# Side-chain changes in an antibody Fv directed at a DUF7768 domain-containing protein

The target is a DUF7768 domain-containing protein, possibly represented here by a single domain. The site spans helix, strand and loop residues, and mixes charged side chains with hydrophobic ones.

Target sequence: MMKLVILESPYAGAVQQNVHYARLCLADCLKRGEAPIASHLLYTQPNVLNDDIPEERALGIAAGLAWRSVAEKAIFYVDRGWSSGMTAALELYEREGFPYEFRKLEGYV

Starting Fv: VH: QITLKESGPTLVKPTQTLTLTCTVSGFDLTGHGFHWIRQPPGKALEWLGVILVMGRKSYNAAFMSRLTITKDNSKNQVVLTMNNMDPVDTATYYCARNSEEPQVIEYWGQGTLVTVSS VL: DIQMTQSPSSLSASVGDRVTITCKASQDIRYFLAWYQQKPGKAPKLLIYDADTRATGVPDRFSGSGYGTDFTFTISSLQPEDIATYFCQQYYRNTWTFGQGTKLEIK

Folding the sequences together gives this model.
């Protein structure tokens, strides 16, 4: 049975580079037998939510975090550092006792 | 190399406060959770508490009224303070760090025996 | 608080025997369960995490299984160097709870 996981990685800023990195992280989860959800790749698609509009960014973050009701754990991929979104999520997970772990991609430059 | 080392008094009188220091090296303190665990001679491991990555603390309910764990990033130290010591608190005290995947206790110090007696 | 009840509390077996130790959690901890080996005078060593995954360098004779509340640790063929006390430990929520331990001796 595949483990449902929340994938955390950067999005804002260098968006193209962060999206490419997030896709590599998705592949890593899948290779490990995990079923990841990367809300920052889902809710930021054209005609979904505009991450540059504060209210829409907040909605996307809230929607992404709602998946913790069914996910087993959150996975932070940290090769590109910590974004403010990642830090806020970790604070929430520690407050709620939601399981998490930290990963780096093998060979990532 | 990841290293944790407990230091502090080896003998404490009843009612006194125990302060143990865990000095870490080989890694940056700020990105990790740290635990204190003790083991009375010949007995089971007892988890005392943790200070998590973001600074949130969680303590074993049996000890929480007398227990404080703090982290000093500038000194690479994690500190245990335990009030009102009693002879039953005689144990080897370990500091330990979580692994990164998963958040399981993996790296242990060598431990320090603390004896509580008159 | 999550209680971990480990059985048996002590066990004596012969070299080559299959050894089984169990842990029961007082509530659902999913797969967030670790097994530790502790030899006299030493800090514990992690053997199994996430209920069934061997830590790096741990021999194949050690295995774990379980989900939810009932967990099993197995040594498939006991070796002389496996004399130790074994602990389970849950890490599902903001607490980490050890079982009381199983002392394993060779006959």
């Amino acid at each position: 049975m595949m483990k449902l996981v929340i994938l955390e990685s950067p999005y804002a800023g260098a968006v193209q580079q962060n999206v490419h990195y997030a896709r590599l992280c998705l592949a890593d989860c899948l290779k490990r037998g995990e079923a990841p959800i990367a809300s920052h790749l889902l809710y930021t698609q054209p005609n979904v939510l505009n991450d540059d509009i504060p209210e829409e960014r907040a909605l996307g973050i809230a929607a992404g975090l709602a998946w913790r009701s069914v996910a087993e754990k959150a996975i932070f991929y940290v090769d590109r550092g910590w974004s403010s979104g990642m830090t806020a999520a970790l604070e929430l997970y520690e407050r709620e006792g939601f399981p998490y772990e930290f990963r780096k991609l093998e060979g990532y430059v | 190399q990841i290293t944790l080392k407990e230091s502090g008094p080896t003998l404490v009188k009843p009612t006194q406060t125990l302060t143990l220091t865990c000095t870490v090296s080989g890694f940056d303190l700020t990105g990790h959770g740290f635990h204190w665990i003790r083991q009375p001679p010949g007995k089971a491991l007892e988890w005392l508490g943790v200070i998590l990555v973001m600074g949130r603390k969680s303590y074993n309910a049996a000890f929480m009224s007398r227990l404080t764990i703090t982290k000093d990033n500038s000194k690479n130290q994690v500190v245990l303070t335990m009030n009102n010591m009693d002879p039953v608190d005689t144990a080897t005290y370990y500091c330990a760090r979580n692994s990164e995947e998963p958040q399981v206790i993996e790296y242990w110090g060598q431990g320090t025996l603390v004896t509580v007696s008159s | 608080d999550i209680q971990m009840t480990q059985s048996p509390s002590s066990l004596s077996a012969s070299v080559g025997d299959r050894v089984t130790i169990t842990c029961k959690a007082s509530q659902d901890i999913r797969y967030f369960l670790a097994w530790y080996q502790q030899k006299p005078g030493k800090a514990p060593k992690l053997l199994i995490y996430d209920a069934d995954t061997r830590a790096t360098g741990v021999p194949d004779r050690f295995s774990g299984s379980g989900y939810g509340t009932d967990f099993t640790f197995t040594i498939s063929s006991l070796q002389p160097e496996d004399i130790a006390t074994y602990f389970c430990q849950q890490y599902y929520r903001n607490t980490w709870t050890f079982g009381q331990g199983t002392k394993l001796e060779i006959k």

All structures and effects described here come from computational prediction, not measurement, and real binding may differ. Numbering is sequential along each chain. Binder residues are marked heavy or light, and all others belong to the target. Each round makes a change to the working design, the highest-ranked sequence so far, and is compared with it.

## Round 1: heavy R56T

With heavy R56T, in CDR-H2, the Fv is predicted to bind more tightly, and this variant becomes the working design. Heavy Arg56 lies against target Glu94 and Arg95, bringing two positive charges close together. Threonine stays in contact with Glu94 and adds a hydrogen bond to it. Both the new bond and relief of the repulsion plausibly contribute.

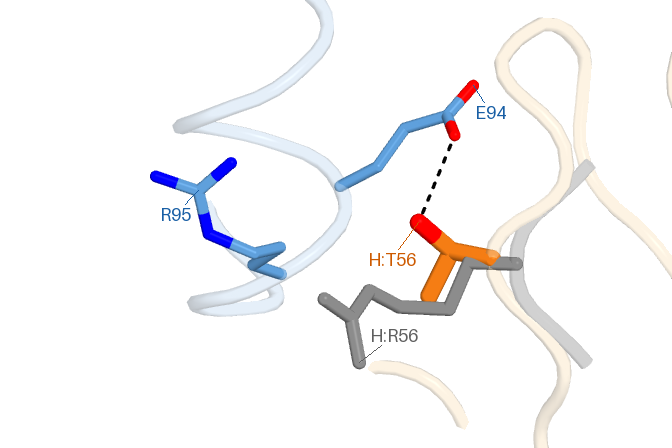
Heavy R56T beside target Glu94 and Arg95, with the old side chain in gray, the new one in orange and target residues in blue. Each close-up shows one of several predicted models, with close polar atoms joined by dashes; the discussion ignores those that don't recur across predictions.

## Round 2: heavy M54Y

The CDR-H2 change heavy M54Y ranks far lower. Heavy Met54 rests on a target helix, touching Thr87, Leu90, Glu91 and Glu94, while its backbone hydrogen-bonds to Glu94. The tyrosine variant cannot be placed reliably, so its contacts are unknown. A rigid ring may be unable to follow the surface that flexible methionine covers.

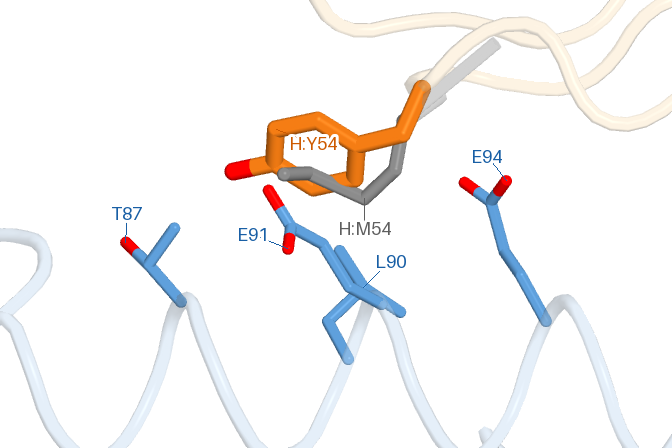
Heavy M54Y with target Thr87, Leu90, Glu91 and Glu94.

## Round 3: heavy M54H

Heavy M54H is predicted to be strongly deleterious. Histidine preserves the backbone hydrogen bond and the contacts with Leu90, Glu91 and Glu94, but no longer reaches Thr87. Together with the tyrosine result, this suggests that the helix face suits a long, pliable, nonpolar side chain better than a ring.

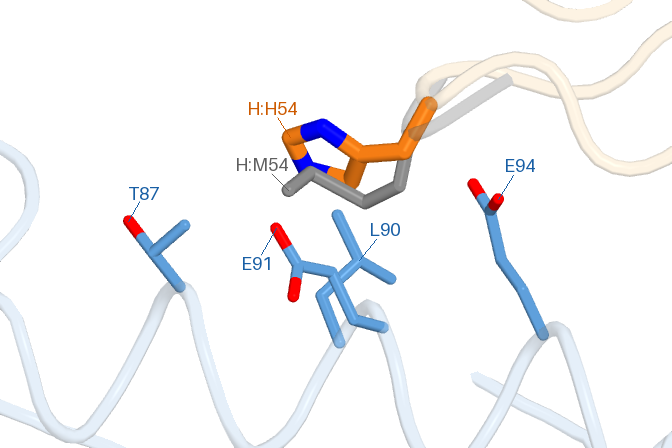
Heavy M54H with target Thr87, Leu90, Glu91 and Glu94.

## Round 4: heavy V53N

Heavy V53N, also in CDR-H2, ranks lower. Heavy Val53 sits against Leu90 and Phe102, and its backbone bonds to Glu94. Asparagine keeps that bond and the Phe102 contact, and hydrogen-bonds to Tyr100, but loses Leu90. Elsewhere, the heavy Thr56 backbone gains a bond to Glu94, light Asp50 forms a salt bridge with Lys73, and heavy Glu101 is no longer close in charge to target Glu101. These apparent gains seem not to repay the cost of putting a polar amide on a hydrophobic patch.

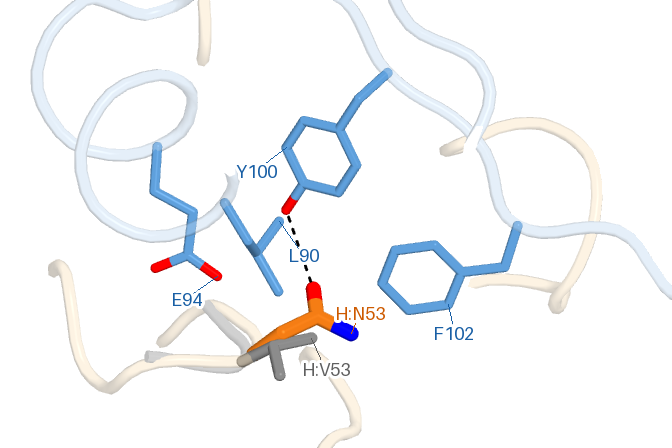
Heavy V53N among target Leu90, Glu94, Tyr100 and Phe102.

## Round 5: light F32W

The Fv carrying light F32W, in CDR-L1, is predicted to bind more weakly. Both aromatic side chains lie against Pro99, but with tryptophan present, light Tyr92 loses its own contact with that proline. The larger ring may disturb the way the two light-chain loops share this surface.

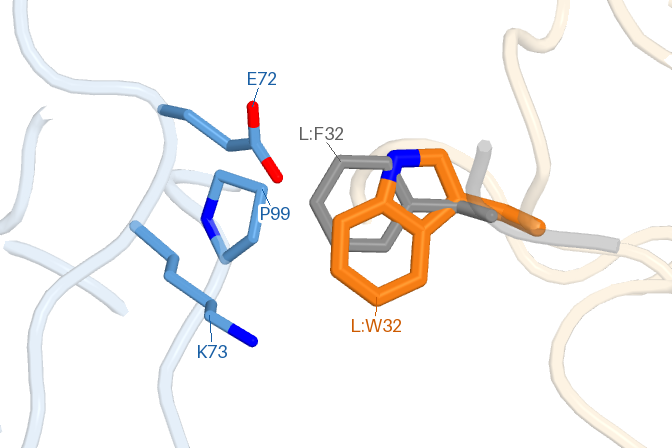
Light F32W with target Glu72, Lys73 and Pro99.

## Round 6: heavy G31S

Heavy G31S, in CDR-H1, is predicted to be neutral, and the working design keeps glycine. Both residues only graze Phe102. A small polar side chain appears to be tolerated at this edge of the interface without finding a useful partner.

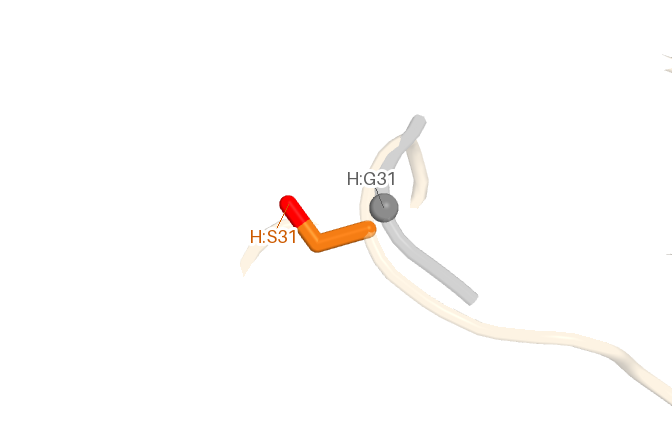
Heavy G31S, with no target residue near enough to be drawn.

## Round 7: light Y31D

Light Y31D, in CDR-L1, ranks higher and is carried forward. Light Tyr31 leans on Lys3 and Glu72, whereas aspartate forms a salt bridge with Lys3. Pairing with the lysine's positive charge appears to be worth more than the aromatic contact, even with acidic Glu72 nearby.

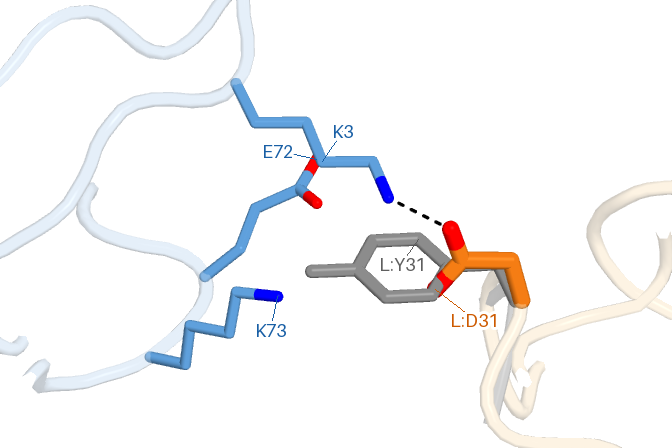
Light Y31D near target Lys3, Glu72 and Lys73.

## Round 8: heavy V53I

Weaker binding is predicted for heavy V53I. Like valine, isoleucine touches Leu90 and Phe102 and bonds to Glu94 through its backbone, so the contacts do not explain the loss. One possibility is that valine already fills the space, leaving little room for another carbon.

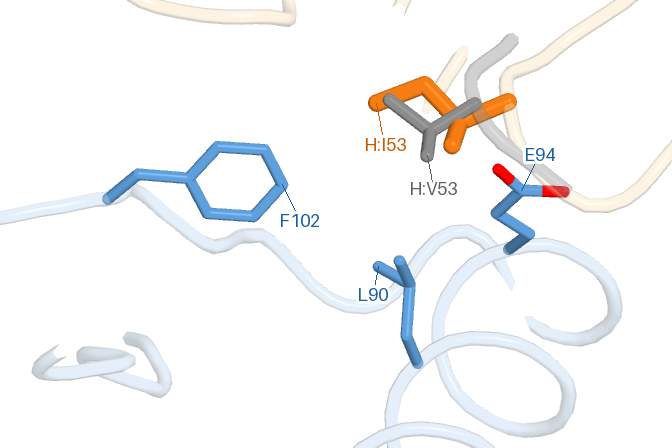
Heavy V53I with target Leu90, Glu94 and Phe102.

## Round 9: heavy T56K

Heavy T56K is predicted to be deleterious. Lysine extends along Glu94 and Arg95 but lacks threonine's hydrogen bond to Glu94, and light Tyr92 loses contact with Pro99. Although lysine can pair with glutamate, no salt bridge appears, and neighboring Arg95 probably makes this a poor place for a positive charge.

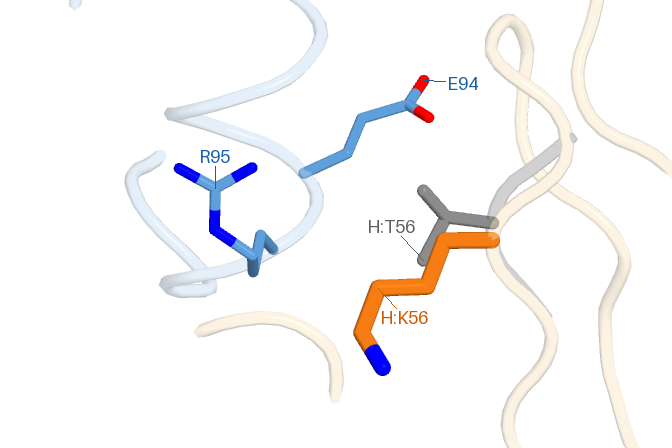
Heavy T56K beside target Glu94 and Arg95.

## Round 10: heavy T56R

Heavy T56R, which restores the starting residue, ranks far lower. Arginine gives up threonine's hydrogen bond and contact with Glu94 and settles against Arg95, charge beside like charge. The contact between light Tyr92 and Pro99 also disappears. This agrees with round 1 and indicates that the preference for threonine persists with light Asp31 in place.

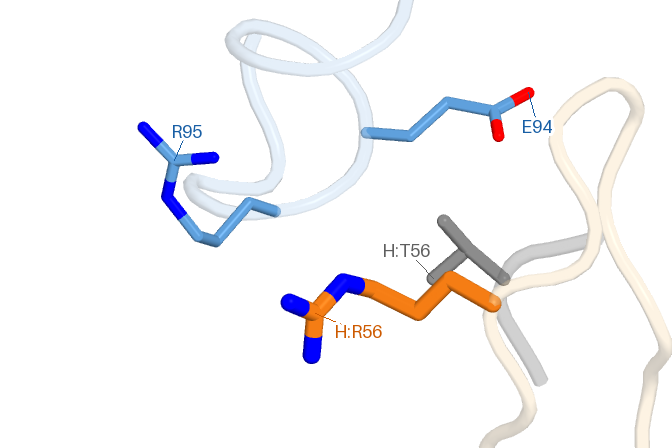
Heavy T56R beside target Glu94 and Arg95.

## Round 11: heavy L52T

With heavy L52T, in CDR-H2, the Fv is predicted to bind much more weakly. Heavy Leu52 presses against Glu94, the residue to which this loop makes several hydrogen bonds. No dependable binding geometry emerges for the variant. Shorter, more polar threonine may fail to support the arrangement around that glutamate.

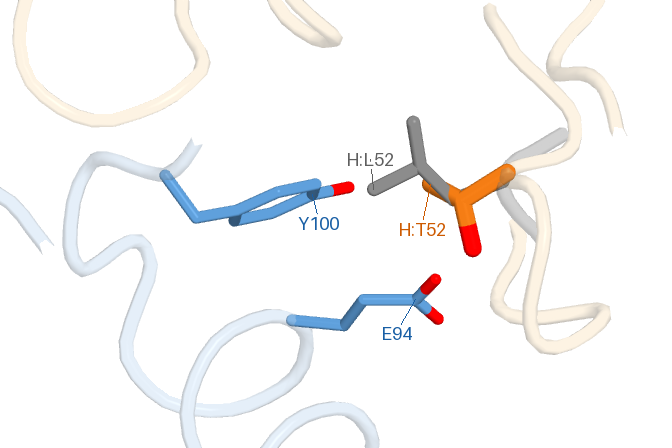
Heavy L52T, superimposed on the working design's pose, with target Glu94 and Tyr100.

## Round 12: heavy V53H

Heavy V53H ranks far below the working design. Histidine retains valine's contacts with Leu90 and Phe102 and the backbone bond to Glu94, so no missing contact accounts for the drop. Taken with asparagine and isoleucine, it points to a position that needs a side chain both small and nonpolar.

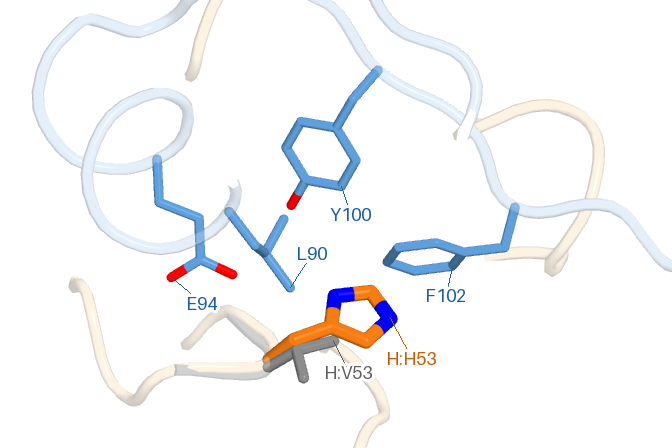
Heavy V53H among target Leu90, Glu94, Tyr100 and Phe102.

## Round 13: heavy E101T

A strongly deleterious effect is predicted for heavy E101T, in CDR-H3. Heavy Glu101 forms a salt bridge with Arg32, lies against Arg103 and shares a backbone-to-backbone hydrogen bond with Phe102. Threonine loses all of these and touches only target Glu101, while light Tyr92 parts from Pro99. The change does remove a like-charge pairing with target Glu101, but the lost interactions apparently matter much more.

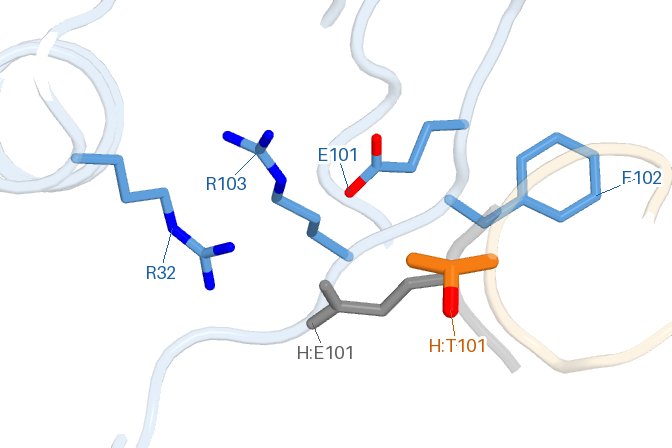
Heavy E101T with target Arg32, Glu101, Phe102 and Arg103.

## Round 14: heavy T56S

The heavy T56S variant ranks lower. Serine still touches Glu94 but, despite its hydroxyl, does not reproduce threonine's hydrogen bond. Threonine's methyl group may help orient the hydroxyl, which would mean that its advantage goes beyond simply being uncharged.

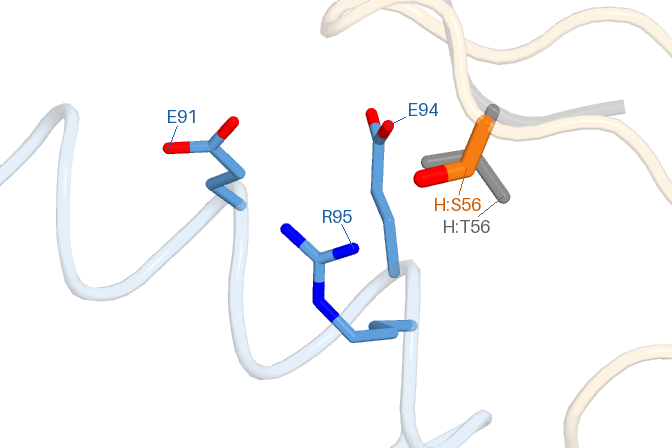
Heavy T56S near target Glu91, Glu94 and Arg95.

## Round 15: light R30L

Light R30L, in CDR-L1, is predicted to weaken binding greatly. In the working design, light Arg30 hydrogen-bonds to the backbone of Glu72. Leucine can only rest against that residue, and the contact of light Tyr92 with Pro99 is lost. A long, positively charged donor probably suits this acidic loop position better than a hydrocarbon does.

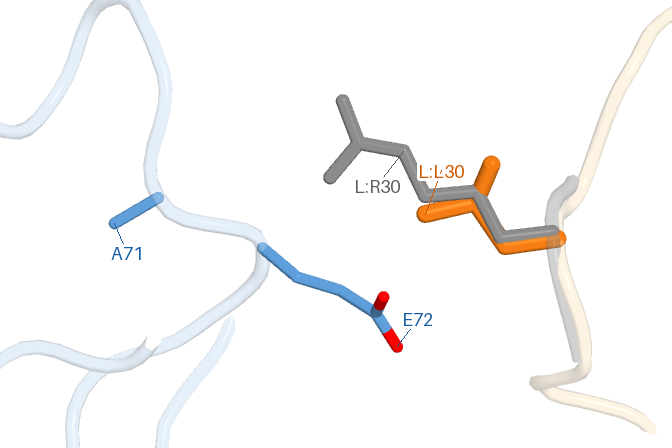
Light R30L beside target Ala71 and Glu72.

## Round 16: heavy G31F

Heavy G31F ranks lower than the working design. Where glycine just brushes Phe102, phenylalanine reaches a different residue, Trp82. The added contact does not explain the decline. Since serine is tolerated here, the cost more likely comes from bulk than from a strict need for glycine.

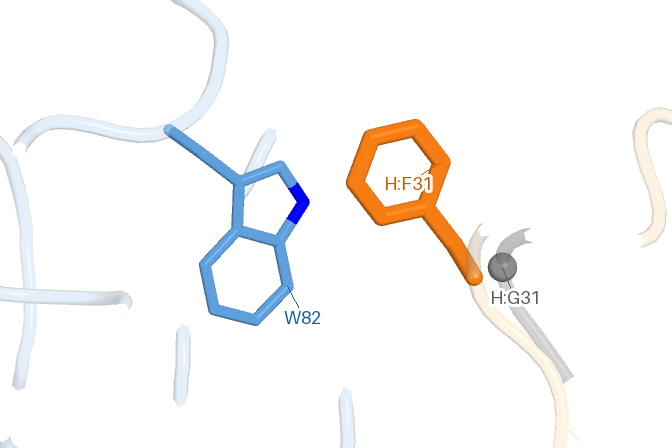
Heavy G31F with target Trp82.

## Round 17: heavy H32F

Heavy H32F, in CDR-H1, is predicted to be beneficial and joins the working design. Neither histidine nor phenylalanine makes a persistent contact with the target, but the heavy Thr56 backbone gains a hydrogen bond to Glu94. The effect is presumably indirect, perhaps through better packing within the Fv that helps position CDR-H2.

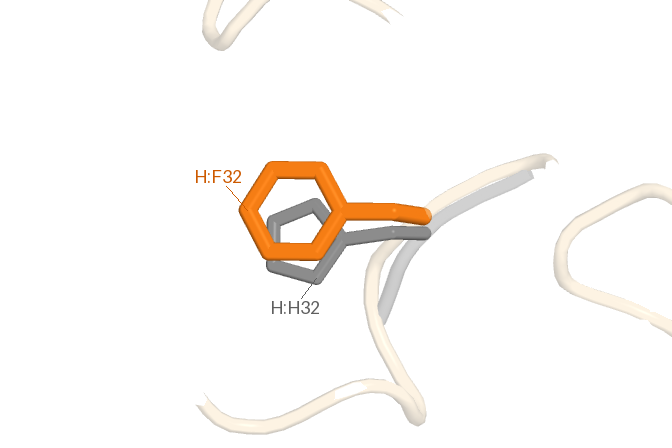
Heavy H32F, with no target residue near enough to be drawn.

## Round 18: heavy L52R

Much weaker binding is predicted for heavy L52R. Arginine keeps leucine's contact with Glu94 and adds a hydrogen bond to its backbone, but the Fv shifts on the target. Heavy Thr56 loses its backbone bond to Glu94, light Phe32 leaves Lys73, and light Tyr92 leaves Pro99. With both a shorter and a longer polar replacement faring badly, leucine's size and nonpolar character seem important for seating the whole Fv.

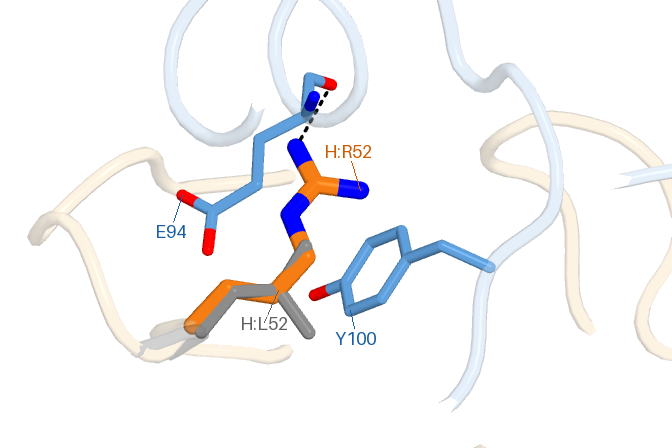
Heavy L52R with target Glu94 and Tyr100.

## Final design: heavy H32F/R56T and light Y31D

The best design overall carries the changes from rounds 1, 7 and 17. It ranks far higher than the starting Fv, and its interface is predicted with confidence.

Final Fv: VH: QITLKESGPTLVKPTQTLTLTCTVSGFDLTGFGFHWIRQPPGKALEWLGVILVMGTKSYNAAFMSRLTITKDNSKNQVVLTMNNMDPVDTATYYCARNSEEPQVIEYWGQGTLVTVSS VL: DIQMTQSPSSLSASVGDRVTITCKASQDIRDFLAWYQQKPGKAPKLLIYDADTRATGVPDRFSGSGYGTDFTFTISSLQPEDIATYFCQQYYRNTWTFGQGTKLEIK

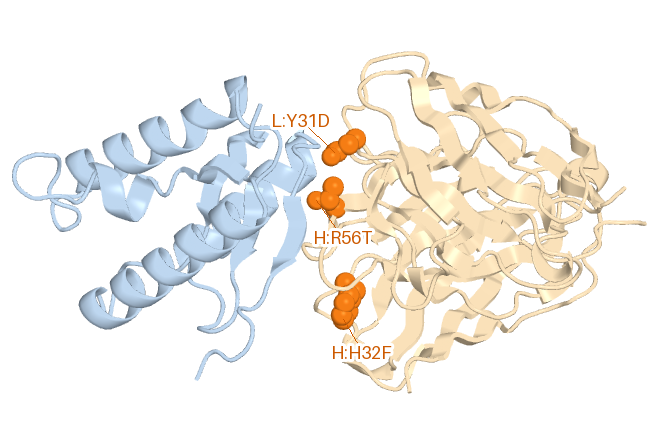
The final complex, with the target in pale blue, the binder in pale orange and the side chains changed by heavy H32F/R56T and light Y31D as orange spheres.

## What the predictions favor

The modelled interface centers on heavy CDR-H2, which surrounds target Glu94. The predictions favor a medium-sized aliphatic residue at heavy Leu52, a compact hydrophobic one at heavy Val53 against Leu90 and Phe102, a flexible nonpolar one at heavy Met54 along the helix, and a branched hydrogen-bond donor at heavy Thr56. Away from direct contact, heavy Phe32 is preferred to histidine.

Around this center, charge complementarity is favored: acidic heavy Glu101 opposite Arg32, acidic light Asp31 opposite Lys3, and basic light Arg30 beside Glu72, although the last pair touches without a hydrogen bond in the final model. Light Phe32 and light Tyr92 cover Pro99, and several lower-ranked variants lose the tyrosine's contact.

The predictions disfavor positive charge at heavy position 56 near Arg95, rings at heavy position 54, polar residues at heavy positions 52 and 53, and substantial bulk at heavy position 31. Even conservative enlargement is penalized at heavy position 53 and light position 32. An added hydrogen bond or contact is not favored when it comes at the expense of the existing fit.